# Designing a minibinder for a DUF192 protein

The target is a DUF192 domain-containing protein from Idiomarina tyrosinivorans.

Target sequence: MQGAQTLWPRATLMKQFSQRLIGLIGRQHLHADEAYWFPYCRAIHTFGMQQPLDLIAVDKGMQIVAVERFVLPNRSCRFRGAYGVIETLAGCYWPLEHWIGRVLTIEQGGSDESNSCRIDLCER

Starting binder: MERFEIGNFRFFVAEGQVWALSIREGVMVLANQIDKKNFYFEIEEDGILKTYDIWYDAKKKELKLLN

Here is the predicted structure of the unmutated complex.
């Protein structure tokens, strides 16, 4: 991944069905470097959240297809045609709307750290 | 939603609430409201809890960090 830019160095892969159903309920004190990657997901909710989120939907090619900013707690969102959704603390500094169509990559972390990853913006 | 960027902070005003994101610390807090236009929030910086005062006027769409 030469020239790739890291967007979220402390991401977590949420691959189990229960994780997709529960989402991030009860999580507090999210950090701007964190993100949660939910593959096989087109709908999310923010019930039980303590902070607002930015949401990034991607297609099967990992292209950004939709961005929703500052989604307050106790809401739900659906992204038609999405393969998966990334959730991160609201106020993300990245100009994500300008990057619709760009490709993201998920880079696995340490060997024994299940689900740890980072999310990079692929060079054009 | 209104957004402001002042120094180390980005502010977001939505549904009568003011949220402060510390760019350096990467954390977001909901500001406490004192009255119609005055808010404050606290952020830990270098192990020290610091208090910041905000003035916000919804009609002028203007936000000031007072300290």
């Amino acid at each position: 991944m030469q020239g790739a830019q890291t967007l979220w160095p402390r991401a977590t892969l949420m691959k189990q069905f229960s994780q997709r159903l529960i989402g991030l309920i009860g999580r507090q004190h999210l950090h701007a470097d964190e993100a949660y990657w939910f593959p096989y997901c087109r709908a999310i909710h923010t019930f039980g959240m303590q902070q607002p989120l930015d949401l990034i939907a991607v297609d099967k090619g990992m292209q950004i297809v939709a961005v929703e900013r500052f989604v307050l707690p106790n809401r739900s969102c659906r992204f038609r045609g999405a393969y998966g959704v990334i959730e991160t603390l609201a106020g993300c500094y990245w100009p994500l709307e300008h990057w619709i169509g760009r490709v993201l990559t998920i880079e696995q972390g340490g060997s024994d750290e299940s689900n740890s990853c980072r999310i990079d913006l692929c060079e054009r | 939603m209104e957004r402001f960027e002042i120094g180390n902070f980005r502010f977001f005003v939505a549904e009568g609430q003011v949220w402060a994101l510390s760019i350096r610390e990467g954390v977001m807090v909901l500001a406490n409201q004192i009255d119609k236009k005055n808010f404050y929030f606290e952020i830990e910086e270098d192990g020290i809890l610091k208090t910041y005062d905000i003035w916000y006027d919804a009609k002028k769409k203007e936000l000031k960090l007072l300290n």

Every structure and outcome here is a computer prediction, and none has been measured in the laboratory.

## The binder's strands and target A32, F70 and G91

Problem 1. Binder R10, on strand 2, hydrogen-bonds to the backbone of target G91 and packs against target Y93. Binder G26, on strand 4, shares a backbone hydrogen bond with target A32. What does R10W+G26S do?

Solution. It comes out behind the starting design in the prediction, with no reliable pose. Tryptophan may lack arginine's reach, or serine may crowd the backbone pairing.

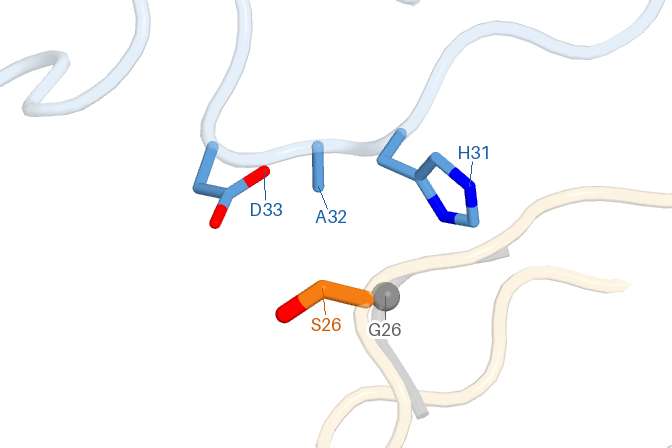
G26S near target H31, A32 and D33, with the old side chain in gray, the new in orange and the target in blue. Throughout, dashed lines are the polar contacts of just the one model drawn; the description keeps to bonds found in a majority of the models.

Problem 2. Binder M1 rests on target F70, while binder E5 hydrogen-bonds to and packs against target Y93. How does M1L+E5L+G26S fare?

Solution. The modelled interaction gets weaker, and placement is uncertain. Both setbacks include G26S, which casts suspicion on serine without isolating it.

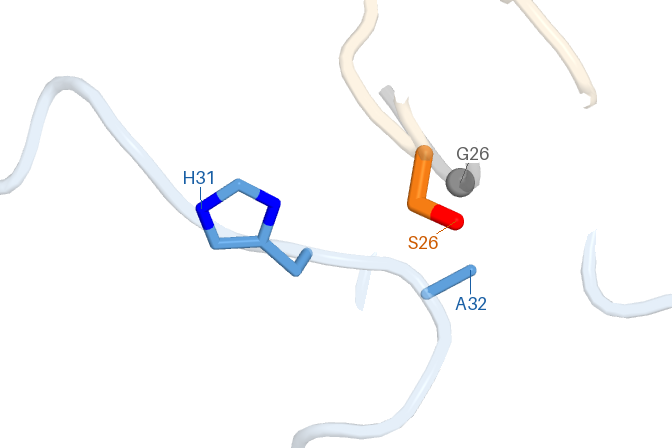
G26S beside target H31 and A32.

Problem 3. Binder F12 lies against target F70 and G91, binder W19 against target P52 and F70, and the backbone of binder E25 bonds to target H31. Does the conservative set F12Y+W19F+E25D matter?

Solution. It is predicted to diminish binding and yields no dependable pose. An added hydroxyl at 12 or a smaller ring at 19 could spoil the fit around target F70.

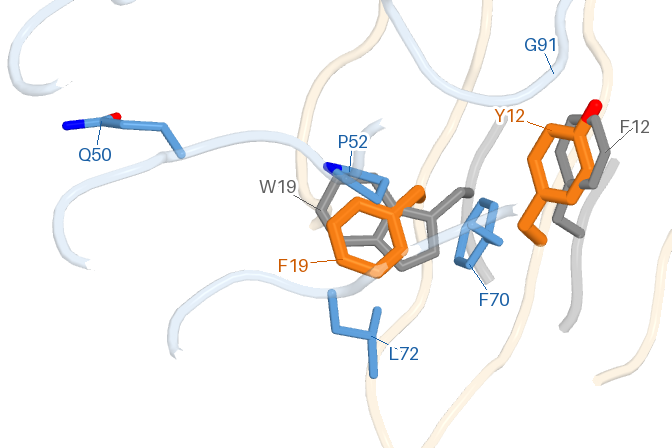
W19F and F12Y around target P52, F70 and G91.

Problem 4. Binder V27 grazes target H31. Binder M28 bonds through its backbone to target Q51 and nestles among target P52, F70, L89 and A90. What follows from V27S+M28D?

Solution. The variant scores far below the start and cannot be placed confidently. Aspartate probably puts a charge, costly to strip of water, into a nonpolar site.

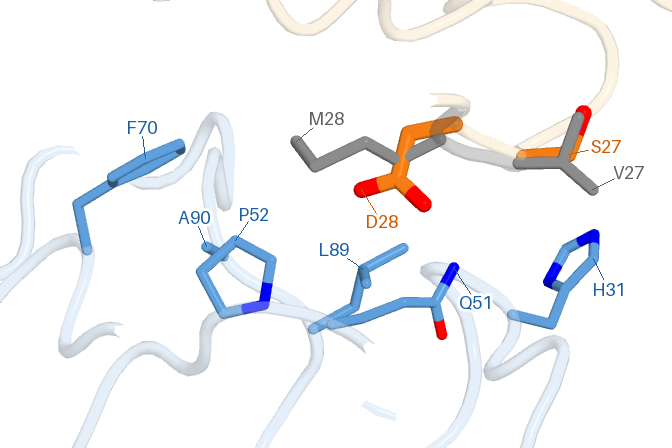
M28D and V27S, overlaid on the earlier pose, with target H31, P52, F70 and L89.

Problem 5. Binder E15, in a loop, packs on target L72 and forms a salt bridge with target R75. Binder F12 covers target F70 and G91, and binder V27 skims target H31. What about F12M+E15Q+V27A?

Solution. Predicted binding falls, leaving the pose in doubt. Methionine lacks a flat ring and glutamine cannot form a salt bridge, so either loss might be responsible.

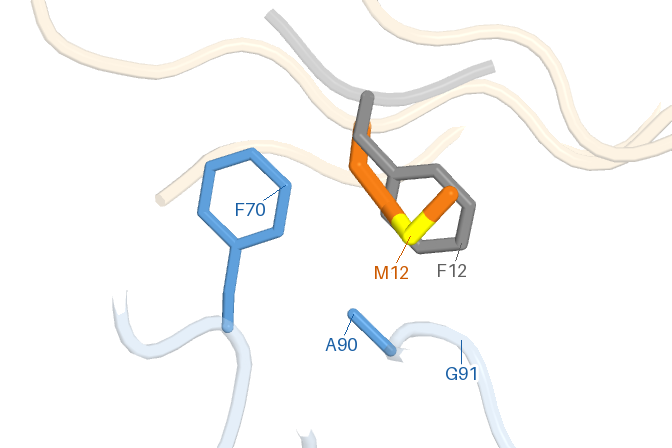
F12M next to target F70, A90 and G91.

Problem 6. How does R10W+E15Q do, given binder R10's contacts with target G91 and Y93 and binder E15's with target L72 and R75?

Solution. It too scores below the start, without a trustworthy pose. Two charged side chains with specific partners go at once, and their likely costs cannot be separated.

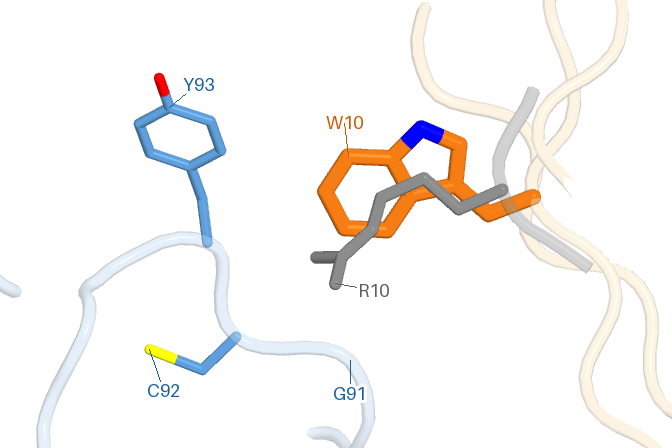
R10W alongside target G91, C92 and Y93.

## Target F70, L72 and the loop around H31

Problem 7. Binder A14, on strand 2, only brushes target F70. Binder E25 has its backbone bond to target H31, and binder E42 makes no lasting contact. What is the effect of A14V+E25L+E42K?

Solution. The set is predicted to boost binding and becomes the current lead. Binder V14 packs on target F70 and L72, L25 keeps the backbone bond, and K42 stays out of contact. Binder W19 also gains target L72, while E5 loses its bond to target Y93 and L21 its packing on target G91. Valine plausibly fills space that alanine left empty, though it is not tested alone.

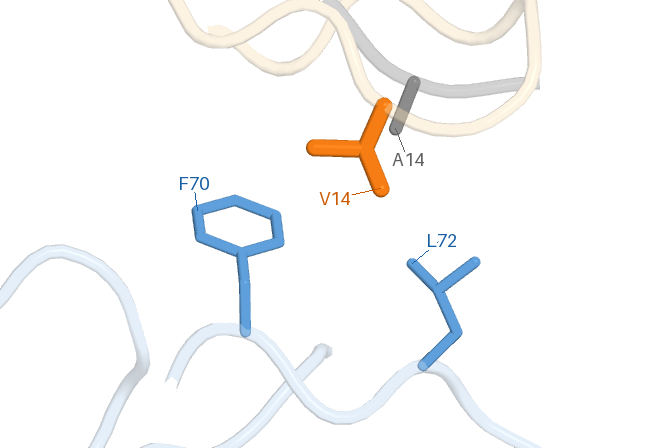
A14V with target F70 and L72.

Problem 8. With binder F12 on target F70 and G91, and binder L25 bonded to target H31, what does F12L+L25V bring?

Solution. The modelled interaction gets much weaker than the current lead's, and no clear pose emerges. Leucine is nonpolar too, so position 12 may need phenylalanine's particular shape, although valine at 25 could contribute.

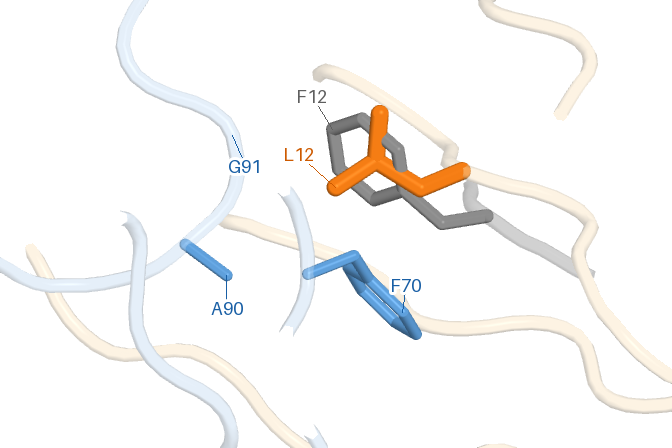
F12L near target F70, A90 and G91.

Problem 9. Binder R3, on strand 1, has no steady partner, and binder L25 holds target H31 by its backbone. Where does R3H+L25A land?

Solution. It is about level in the prediction, so the current lead stays. Binder H3 finds no partner either, and A25 keeps the bond. A backbone contact can survive a change of side chain, and leucine appears to add little here.

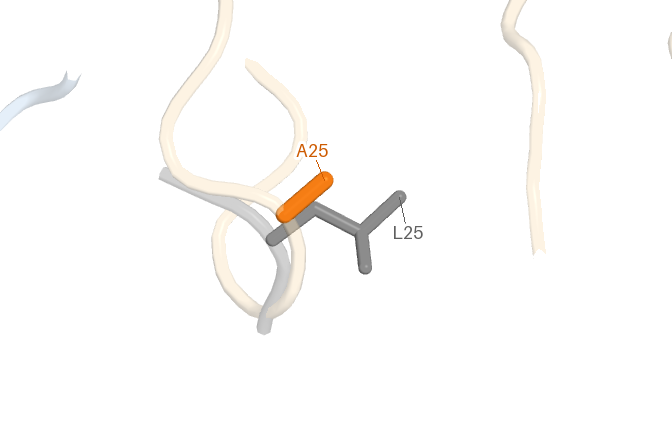
L25A, with no target residue close enough to draw.

Problem 10. Binder V27 now just grazes target L30, and binder I34, on strand 5, has no regular contact. How does V27E+I34K compare?

Solution. It comes out ahead in the prediction and is carried forward. Neither new residue steadily touches the target, so contacts do not explain the gain. Charged side chains may simply suit these positions if they face water.

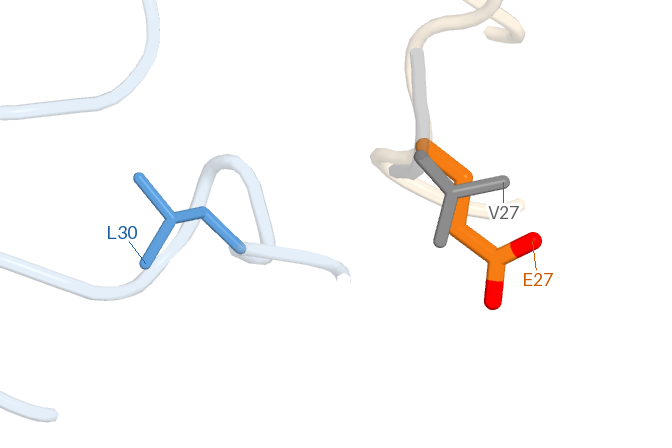
V27E near target L30.

Problem 11. Binder V14 packs on target F70 and L72, and binder Q17, on strand 3, lightly touches target L72. What happens with V14Y+Q17S?

Solution. Predicted binding drops sharply, with no credible pose. A space that accepts alanine and valine may be too small for tyrosine.

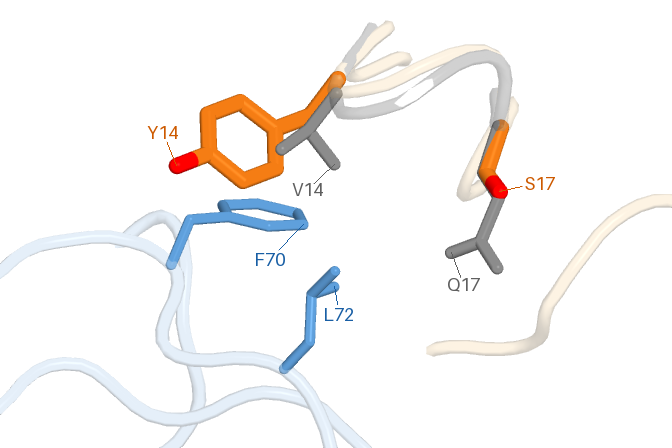
V14Y and Q17S beside target F70 and L72.

## The surface from target P52 to Y93 and its edges

Problem 12. Binder E5 on strand 1, G7 in a loop and E44 on strand 6 all lack steady target contacts in the current lead. What does E5K+G7E+E44K do?

Solution. The modelled interaction gets stronger, and this becomes the current lead. The new residues make no steady contacts either. The binder's more positive charge or a less flexible loop could matter, but both are guesses.

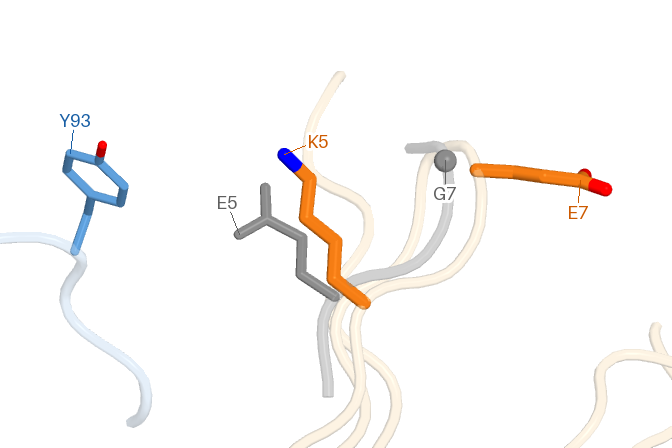
E5K and G7E in the vicinity of target Y93.

Problem 13. Binder F12 sits on target F70 and G91, binder L21 skims target L89 and G91, and binder L25 now only brushes target H31. How does F12Q+L21I+L25E fare?

Solution. It falls far behind in the prediction and has no settled pose. Earlier designs tolerated glutamate at 25, so the likelier cause is polar glutamine replacing the ring at 12.

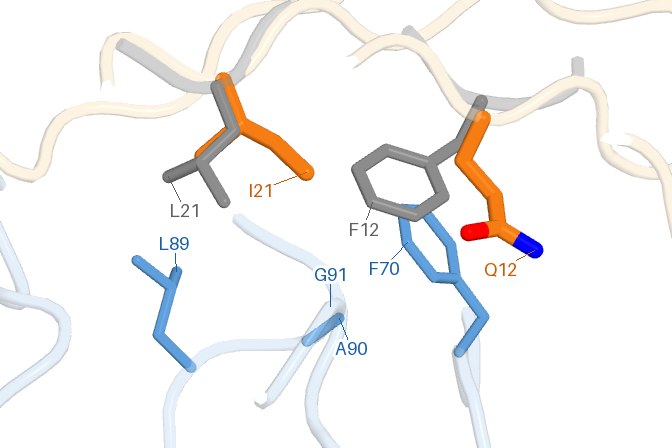
F12Q and L21I among target F70, L89, A90 and G91.

Problem 14. Binder R10 bonds to target G91, binder E15 meets target L72 and R75, and binder L21 grazes target L89 and G91. What comes of R10Y+E15W+L21E?

Solution. The set is predicted to diminish binding greatly, and its placement is unreliable. It gives up the salt bridge, probably loses arginine's hydrogen bond, and brings a charge toward nonpolar target L89. Any of these could hurt.

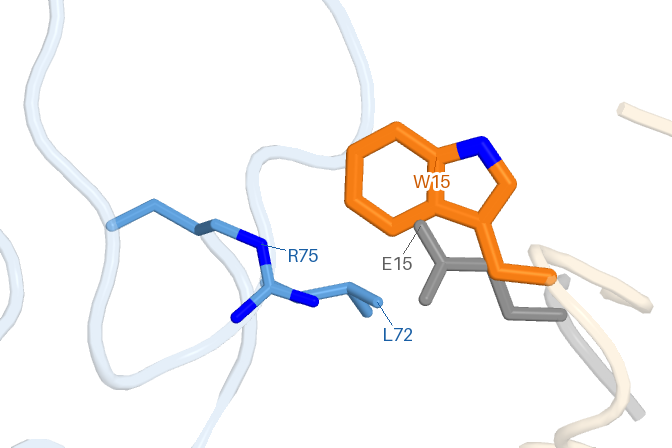
E15W facing target L72 and R75.

Problem 15. Binder R10 reaches target G91, binder F12 covers target F70 and G91, and binder L25 skims target H31. What about R10Y+F12W+L25I?

Solution. It scores far below the current lead. Binder W12 still packs on the same two residues, I25 still skims target H31, and M1 gains target R69. Binder Y10 packs on target Y93 but lacks the bond to target G91. The extra packing apparently cannot offset that loss or a poorer fit of the larger ring.

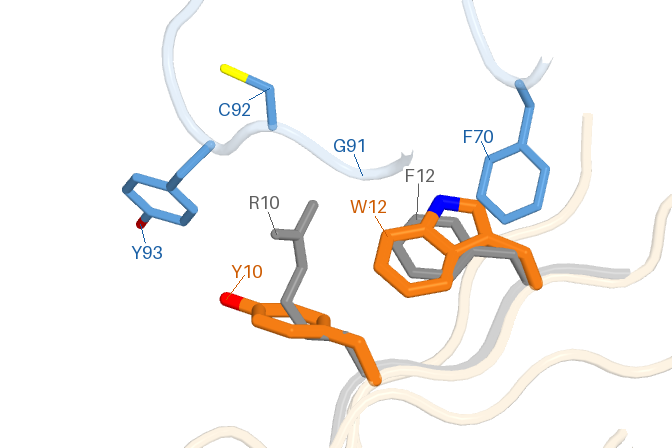
F12W and R10Y with target F70, G91 and Y93.

Problem 16. Binder F4 has no steady partner, while binder L25 and E27 lightly touch target H31 and L30, respectively. What does F4Y+L25E+E27D change?

Solution. The modelled interaction gets weaker. Binder Y4 stays out of contact, E25 brushes target H31, and D27 gains a hydrogen bond to target Q51. These contacts do not account for the decline, and they show that a new bond need not mean a better prediction.

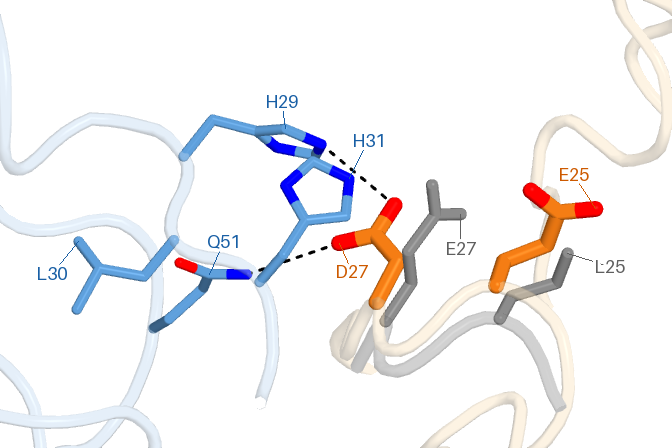
E27D and L25E near target L30, H31 and Q51.

Problem 17. Binder R3 has no lasting contact, and binder Q17 grazes target L72. How does R3K+Q17A compare?

Solution. It comes out ahead in the prediction and takes over as the current lead. Neither new residue has a steady partner, and binder W19 stops packing on target L72. The contacts leave this gain unexplained.

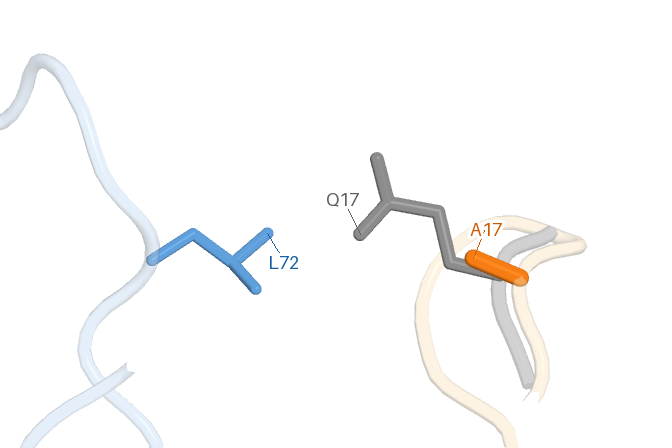
Q17A near target L72.

Problem 18. Binder W19 packs on target Q51, P52 and F70. Binder M28 bonds to target Q51 and lies among target P52, F70, L89 and A90. What is the effect of W19E+M28K?

Solution. Predicted binding falls steeply, with no convincing pose. Both charges have now been tried at 28, each with another replacement and each at a large cost, which suggests that this patch needs nonpolar partners.

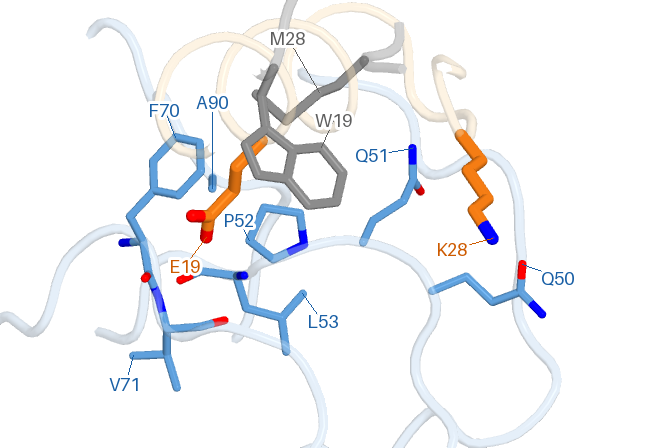
W19E and M28K, overlaid on the earlier pose, with target Q51, P52, F70 and A90.

Problem 19. Binder R10 bonds to the backbone of target G91, and binder F12 packs on that residue and target F70. How does R10Y+F12I do?

Solution. It scores far below the current lead and cannot be placed with confidence. Branched isoleucine probably fits less well than a flat ring, and tyrosine is unlikely to restore arginine's bond.

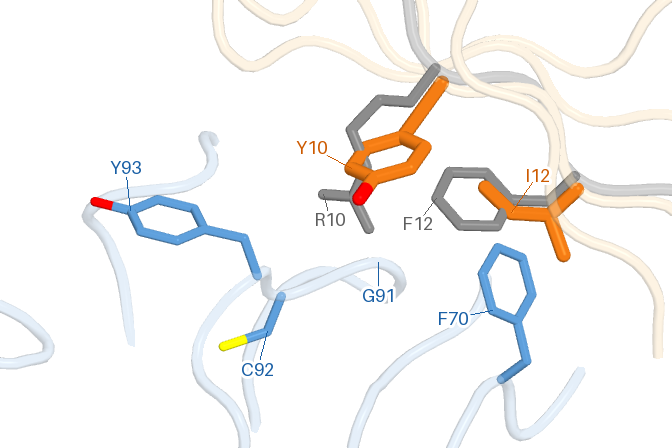
R10Y and F12I by target F70, G91 and Y93.

## The whole interface

The best design comes from trial 17 and carries A14V+E25L+E42K, V27E+I34K, E5K+G7E+E44K and R3K+Q17A. It has a confidently modelled interface and comes out far ahead of the start in the prediction.

Final binder: MEKFKIENFRFFVVEGAVWALSIRLGEMVLANQKDKKNFYFKIKEDGILKTYDIWYDAKKKELKLLN

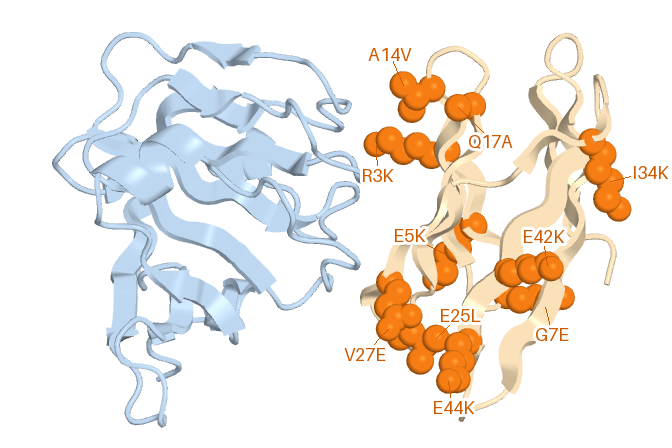
The final complex, with the target in pale blue, the binder in pale orange and the side chains that differ from the start as orange spheres.

The predictions favor nonpolar cover around target F70, supplied by binder M1, F12, V14, W19 and M28. Position 12 appears to need phenylalanine and 14 a compact side chain such as valine. Tryptophan at 19 and methionine at 28 also cover target P52, with methionine reaching target L89 and A90.

Around this patch they favor arginine at binder 10 for the backbone of target G91, and glutamate at 15 for target R75. The backbones of binder 25, 26 and 28 bond to target H31, A32 and Q51, respectively. Position 25 tolerates several side chains, while 26 seems safest as glycine. Charged residues are accepted at binder 5, 7, 27, 34, 42 and 44, which make no steady contact.

The predictions argue against charge at binder 19 or 28, a bulky ring at 14, and giving up R10, F12 or E15. Every trial changes several residues, so these preferences remain inferences from combinations.